# Side-chain replacements in a minibinder against a halobacterial output domain

An exposed strand edge needs hydrogen-bond partners, nonpolar side chains need shelter from water, and acidic loops need polar company. This site on a halobacterial output domain-containing protein from Natrialbaceae presented all three problems to a 79-residue minibinder. All the structures were modelled, and the effects on binding were predicted from them rather than measured.

Target sequence: MEPEPRLNATAGSSSPTSVHHDFSGSQTASLAVIETVAAVSRMDPIELPPLYDVINPDALNTLFEPHERRTDSELRIEFSYNGFDIVVREGPEVVVRLED

Starting binder: SRFWIFPEKTESGRVVLRVEDENGNTYIIDMEKFSLKEAIEVLSELIGLPGKKYVVITEEEFEELLKAGRYIEVEVEPN

In the starting model, the binder's third strand (N25 to D30) ran along target residues S73 to S80. Binder F34, V42 and L46 covered a nonpolar patch formed by target I55, A59, L60 and L63, while binder R14 reached the acidic loop carrying target D72 and E74. Each mutant was made from the template, meaning the best design up to that point.

## Y to Q at position 27

This mutant scored far below the starting design. Binder Y27 had rested against target I77 from the third strand, and with glutamine the binder could not be placed reliably. A flexible polar amide was probably a poor substitute for an aromatic face over isoleucine.

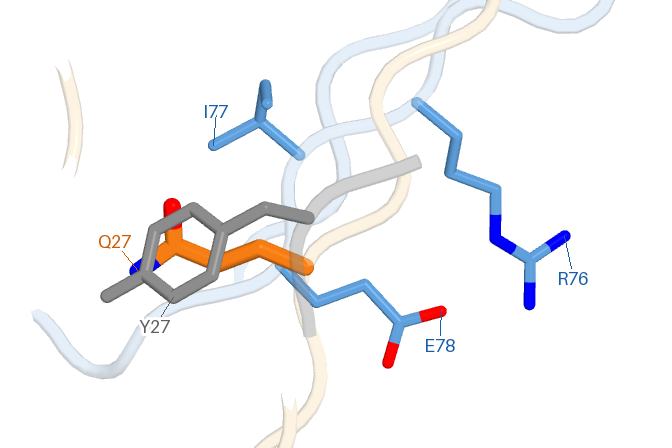
Y to Q at position 27, laid onto the template's pose, with the old side chain gray, the new one orange, and target R76, I77 and E78 blue. Only one of the repeated predictions is pictured each time, with dashes for its possible hydrogen bonds; the description keeps to bonds found in a majority of the models.

## S to K at position 12 and I to T at position 28

The pair came out ahead in the prediction and became the template. Binder K12, like the serine before it, only grazed target E74 from its loop. T28 kept the backbone hydrogen bond and packing with target R76, although nearby binder T26 lost its packing against target E78. Threonine suits strands and lysine may complement the acidic loop, but neither was tested alone.

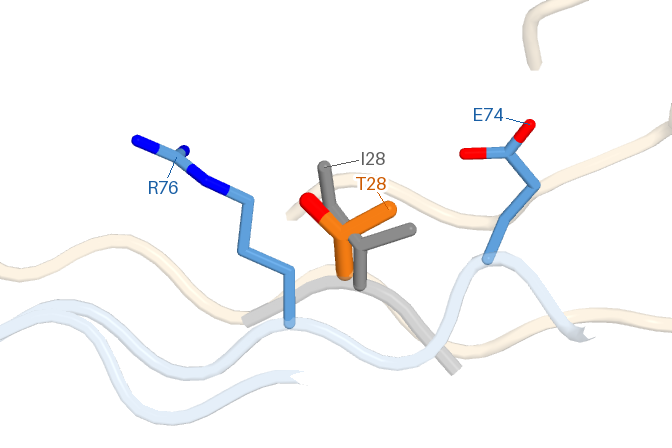
I to T at position 28, with target E74 and R76.

## V to T at position 16 and E to L at position 45

The predicted effect was strongly negative. In the template, V16 on the second strand touched target E74, and E45 on the first helix hydrogen-bonded through its backbone to target N56. The mutant had no dependable binding mode, so the cost could not be assigned to either the new hydroxyl or the lost carboxylate.

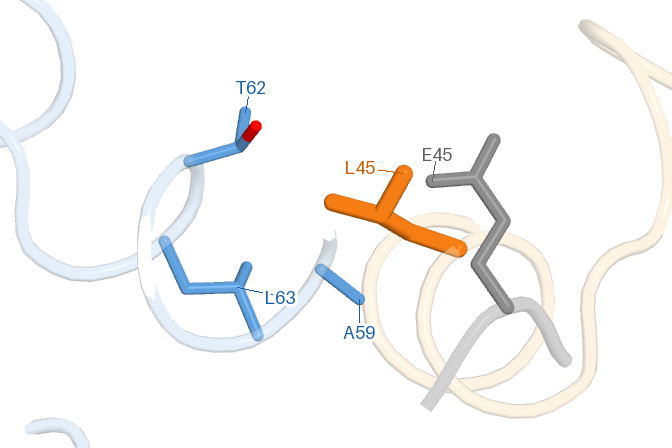
E to L at position 45, with target A59, T62 and L63.

## R to E at position 14 and V to S at position 42

This mutant ranked far lower than the template. Binder R14, on the second strand, had formed a salt bridge with target D72, and helical V42 had leaned on target L63. The new pose was uncertain. Charge reversal beside an acidic loop and a polar group against leucine were both plausible causes.

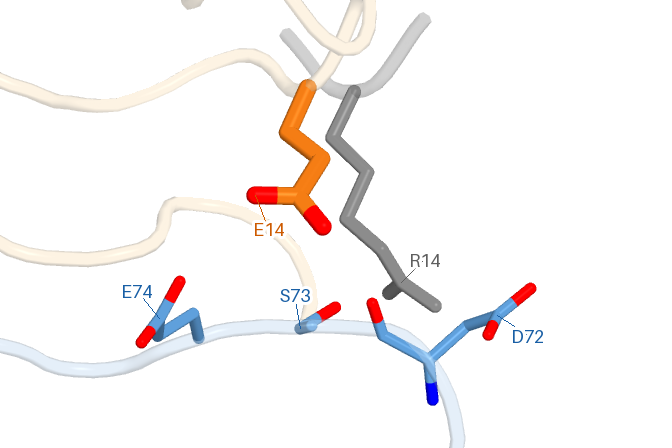
R to E at position 14, with target D72, S73 and E74.

## N to S at position 25 and F to Y at position 34

The mutant scored about level with the template and was not kept. On the third strand, S25 still touched target F79 but lacked asparagine's hydrogen bond to the backbone of target S80. In the following loop, Y34 preserved the ring's contact with target L63. That hydrogen bond therefore seemed dispensable, at least in this pairing.

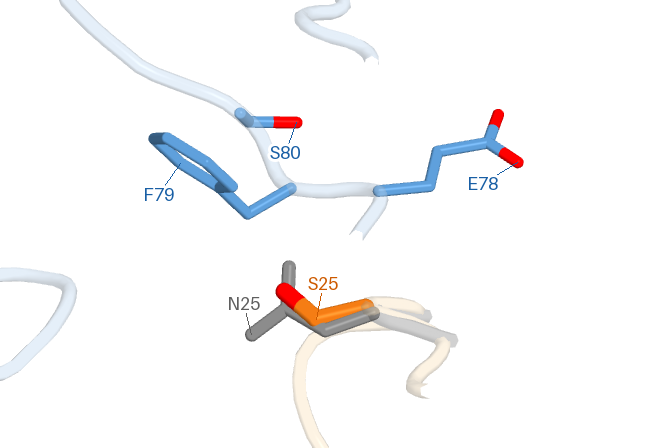
N to S at position 25, with target E78, F79 and S80.

## R to P at position 14 and I to E at position 29

These replacements came out far behind in the prediction. Binder R14 had paired with target D72, while I29 on the third strand brushed target L75 and I77. No convincing complex emerged afterwards. Proline removes a charge and a strand's backbone NH, and glutamate would face nonpolar neighbours, so either could have been responsible.

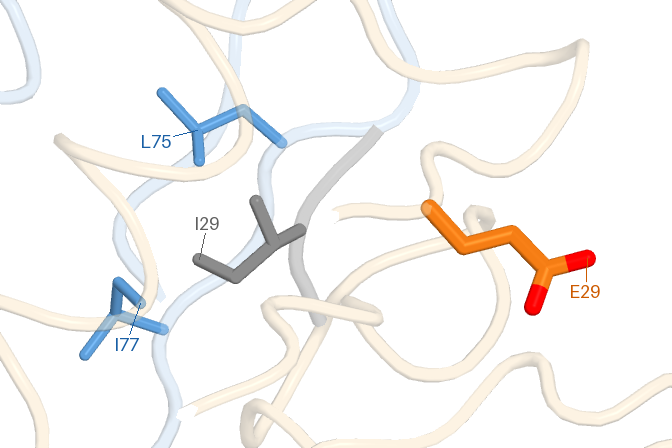
I to E at position 29, laid onto the template's pose, with target L75 and I77.

## Y to K at position 27 and K to N at position 33

The pair scored far below the template, with no trustworthy pose. Binder Y27 had covered target I77, and loop residue K33 had reached the target's L63 backbone, R70 and the E90 carboxylate. Asparagine is short and uncharged, but losing the ring at position 27 may have been enough, as the earlier glutamine mutant suggested.

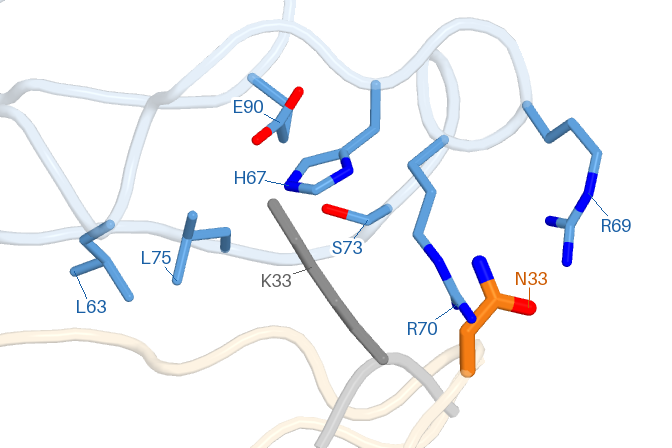
K to N at position 33, laid onto the template's pose, with target residues including L63, R70 and E90.

## V to I at position 42

This single replacement ranked higher and was carried forward. From the binder's first helix, both valine and isoleucine lay against target L63. With the partner unchanged, the likeliest explanation was that the extra carbon filled the space more snugly while preserving a β-branched shape.

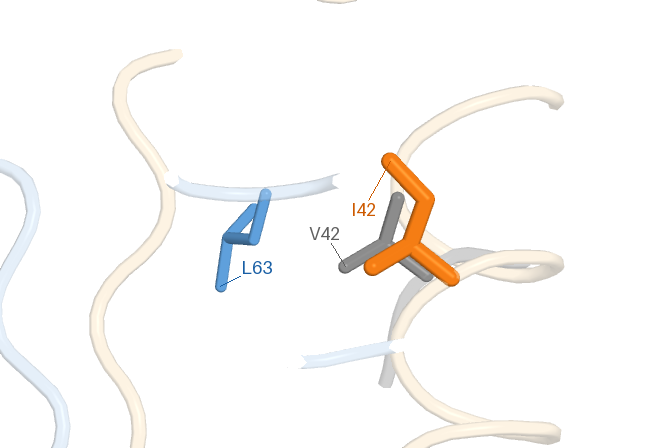
V to I at position 42, with target L63.

## T to H at position 10 and L to G at position 46

Against the new template, the predicted effect was large and negative. Binder T10, on the first strand, had touched target E74. Helical L46 had nestled among target I55, A59, L60 and I77, its backbone hydrogen-bonded to that of target N56. The mutant could not be placed with confidence. Glycine would empty that pocket and loosen the helix, though histidine may also have contributed.

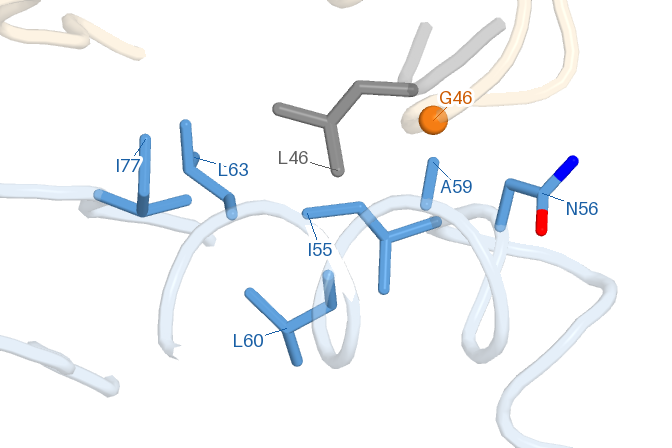
L to G at position 46, laid onto the template's pose, with target residues including I55, A59, L60 and I77.

## D to Q at position 30 and L to S at position 46

The mutant fell far behind the template in the prediction, and its pose was unresolved. Binder D30, on the third strand, had hydrogen-bonded to the backbone of target E74, a geometry the longer glutamine might not reproduce. Serine was presumably too small and polar for the pocket that binder L46 had filled.

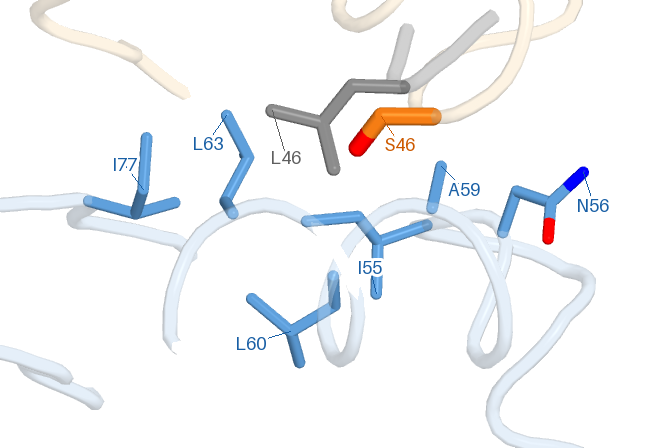
L to S at position 46, with target residues including I55, A59, L60 and I77.

## D to E at position 30 and I to L at position 42

This pair ranked far lower. Binder E30 kept the hydrogen bond to the target E74 backbone and added one to target S73, while L42 reached target A59 and T62 as well as L63. These contacts did not explain the loss. Strain from altered length or branching was possible, and touching more residues was evidently no guarantee of a better design.

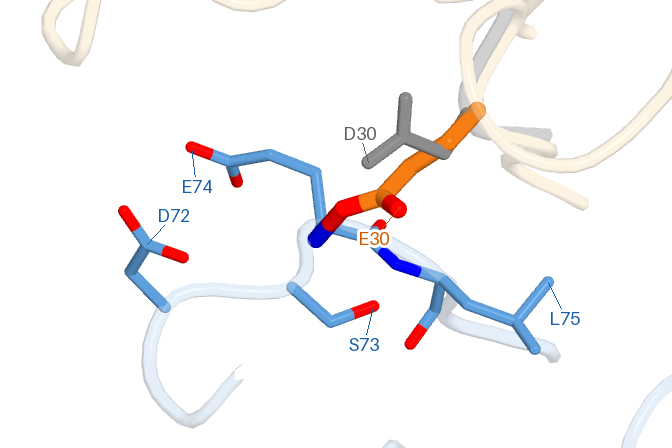
D to E at position 30, with target D72, S73, E74 and L75.

## F to Y at position 34

On its own, this replacement scored below the template. Phenylalanine had sat against target L63, whereas tyrosine only skimmed it, and binder R14 also lost its packing with target D72. The hydroxyl may have shifted the ring away from the nonpolar patch, although that contact had survived in the earlier mutant carrying S25 and V42.

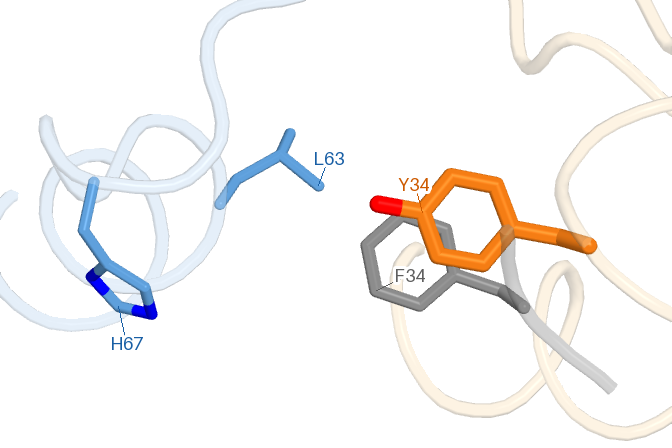
F to Y at position 34, with target L63 and H67.

## D to I at position 30 and L to M at position 46

The prediction put this mutant far behind, without a reliable pose. An isoleucine side chain could not supply the hydrogen bond from binder D30 to the target E74 backbone. Methionine remained nonpolar but might have fitted less well than leucine among target I55, A59 and L60. Their separate costs were unknown.

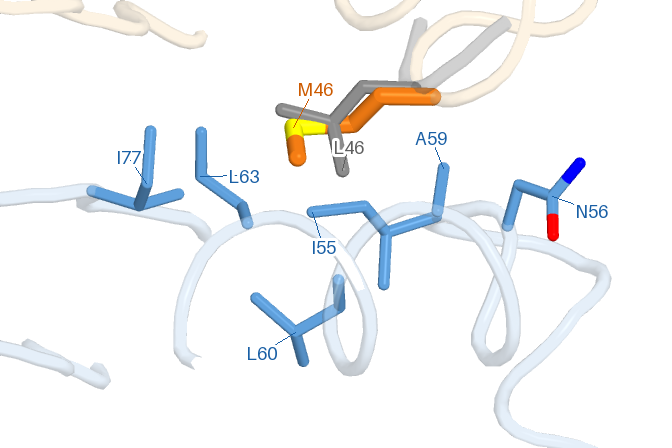
L to M at position 46, with target residues including I55, A59, L60 and I77.

## R to E at position 14 and E to Q at position 45

Together these scored far below the template and left the binding mode uncertain. Binder R14 had lain along target D72 and E74, hydrogen-bonding to the D72 backbone, and E45 had made its backbone bond to target N56. Repulsion from the acidic loop was a reasonable suspect, but the glutamine could not be cleared.

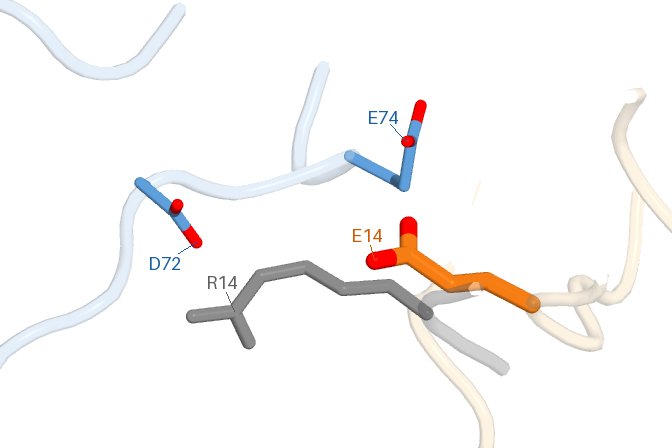
R to E at position 14, with target D72 and E74.

## E to T at position 45

The predicted effect was sharply negative, and no credible pose remained. Binder E45 had bonded to target N56 through its backbone, which threonine shares, so that contact alone offered no explanation. Threonine's weaker helix preference might have disturbed neighbouring L46, or the charge might have mattered, since the leucine and glutamine mutants also lacked it.

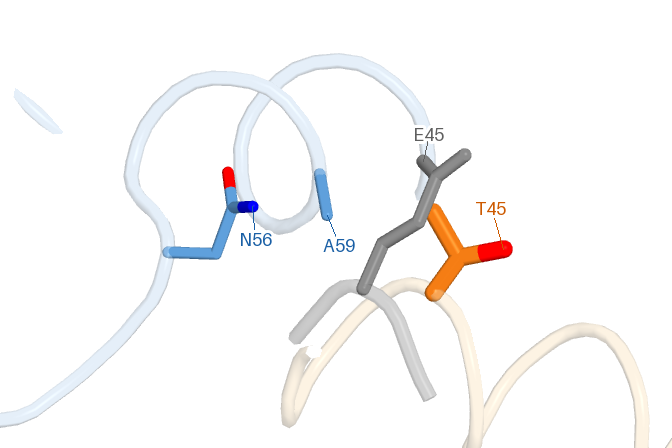
E to T at position 45, with target N56 and A59.

## I to L at position 29 and K to R at position 33

This mutant scored above the template and replaced it. Binder K33 had held no persistent contact in the outgoing template. R33 hydrogen-bonded to target H67 and the L63 backbone and formed a salt bridge with target E90, despite the nearby positive charge of target R69. Position 29 traded packing against target L63 for a light touch on L75. Arginine's reach and multiple donors probably helped, but leucine's share was not isolated.

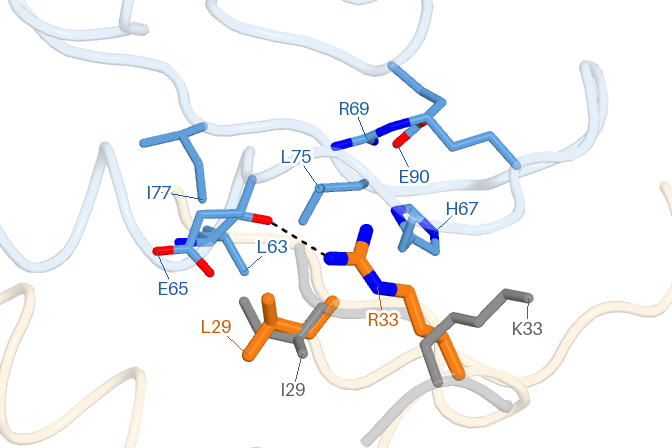
K to R at position 33 and I to L at position 29, with target residues including L63, H67, L75 and E90.

## F to Y at position 34 and S to A at position 44

The ranking was essentially unchanged, and the template stayed. Binder Y34 kept the contact with target L63, and helix position 44 had no lasting partner with either side chain. Elsewhere, binder K12 gained a salt bridge to target E74 and binder E45 met target A59, while R33 lost its bridge to target E90. These shifts may have cancelled out.

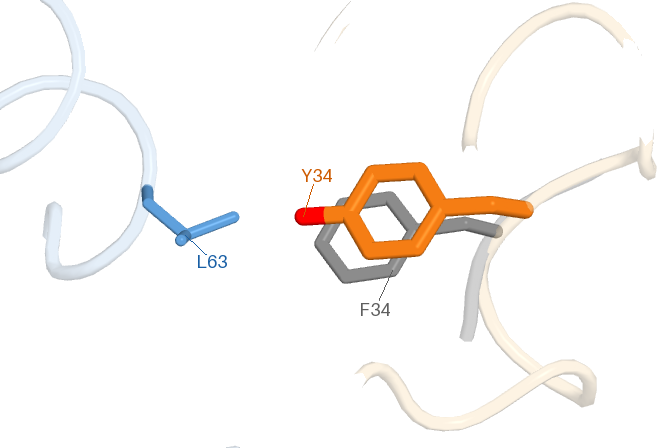
F to Y at position 34, with target L63.

## K to R at position 67 and I to K at position 72

The pair ranked higher and was kept. Neither position, on the binder's second helix and fourth strand respectively, engaged the target consistently before or after. Direct contacts therefore did not account for the gain, which might have reflected the binder's fold or its added positive charge.

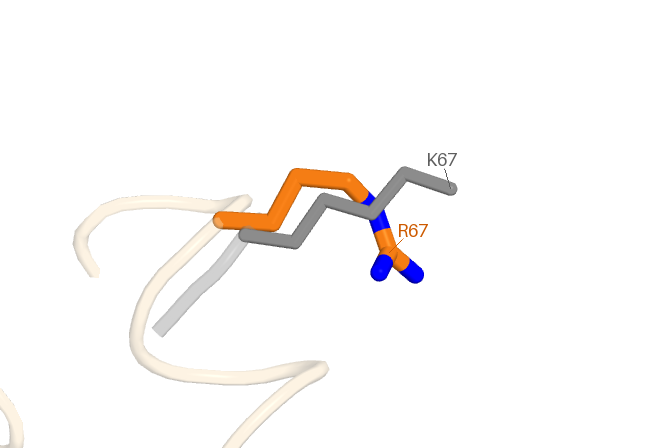
K to R at position 67, with no target residue close enough to be drawn.

## The final design and what the target wants

That last mutant was the best overall and ranked far higher than the start. It carried the new binder residues K12, T28, L29, R33, I42, R67 and K72, and its interface was predicted with confidence.

Final binder: SRFWIFPEKTEKGRVVLRVEDENGNTYTLDMERFSLKEAIEILSELIGLPGKKYVVITEEEFEELLRAGRYKEVEVEPN

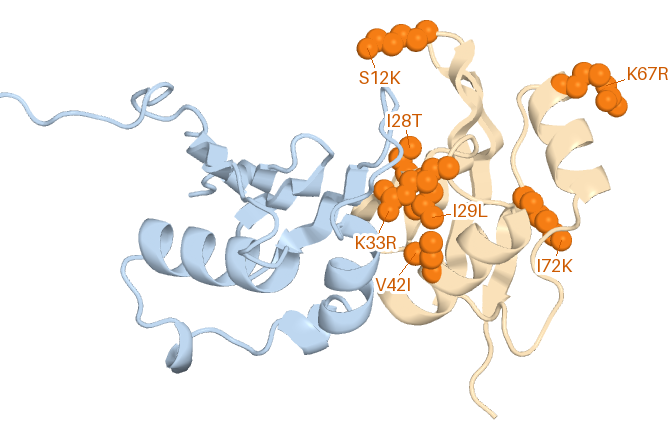
The final complex, with the target pale blue, the binder pale orange, and side chains that differ from the start as orange spheres.

The predictions favored a binder strand paired through T26 and T28 with the backbone of target E78 and R76, with an aromatic ring at position 27 over target I77. On the nonpolar patch they favored isoleucine at binder position 42, the only gain isolated by a single replacement, and phenylalanine at 34, where tyrosine brought no advantage. Leucine at 46, in the pocket by target I55 and L60, and a short aspartate at 30, against the target E74 backbone, also appeared important, though neither was changed alone.

Around that core, the preferred designs placed binder K12 and R14 by the acidic loop and R33 toward target E90, and they retained binder E45. The things to avoid, as far as paired replacements could show, were acids at binder positions 14 and 29, and small or polar residues at 42 and 46. Even conservative changes in length or branching at 30 and 42 together carried a large predicted cost.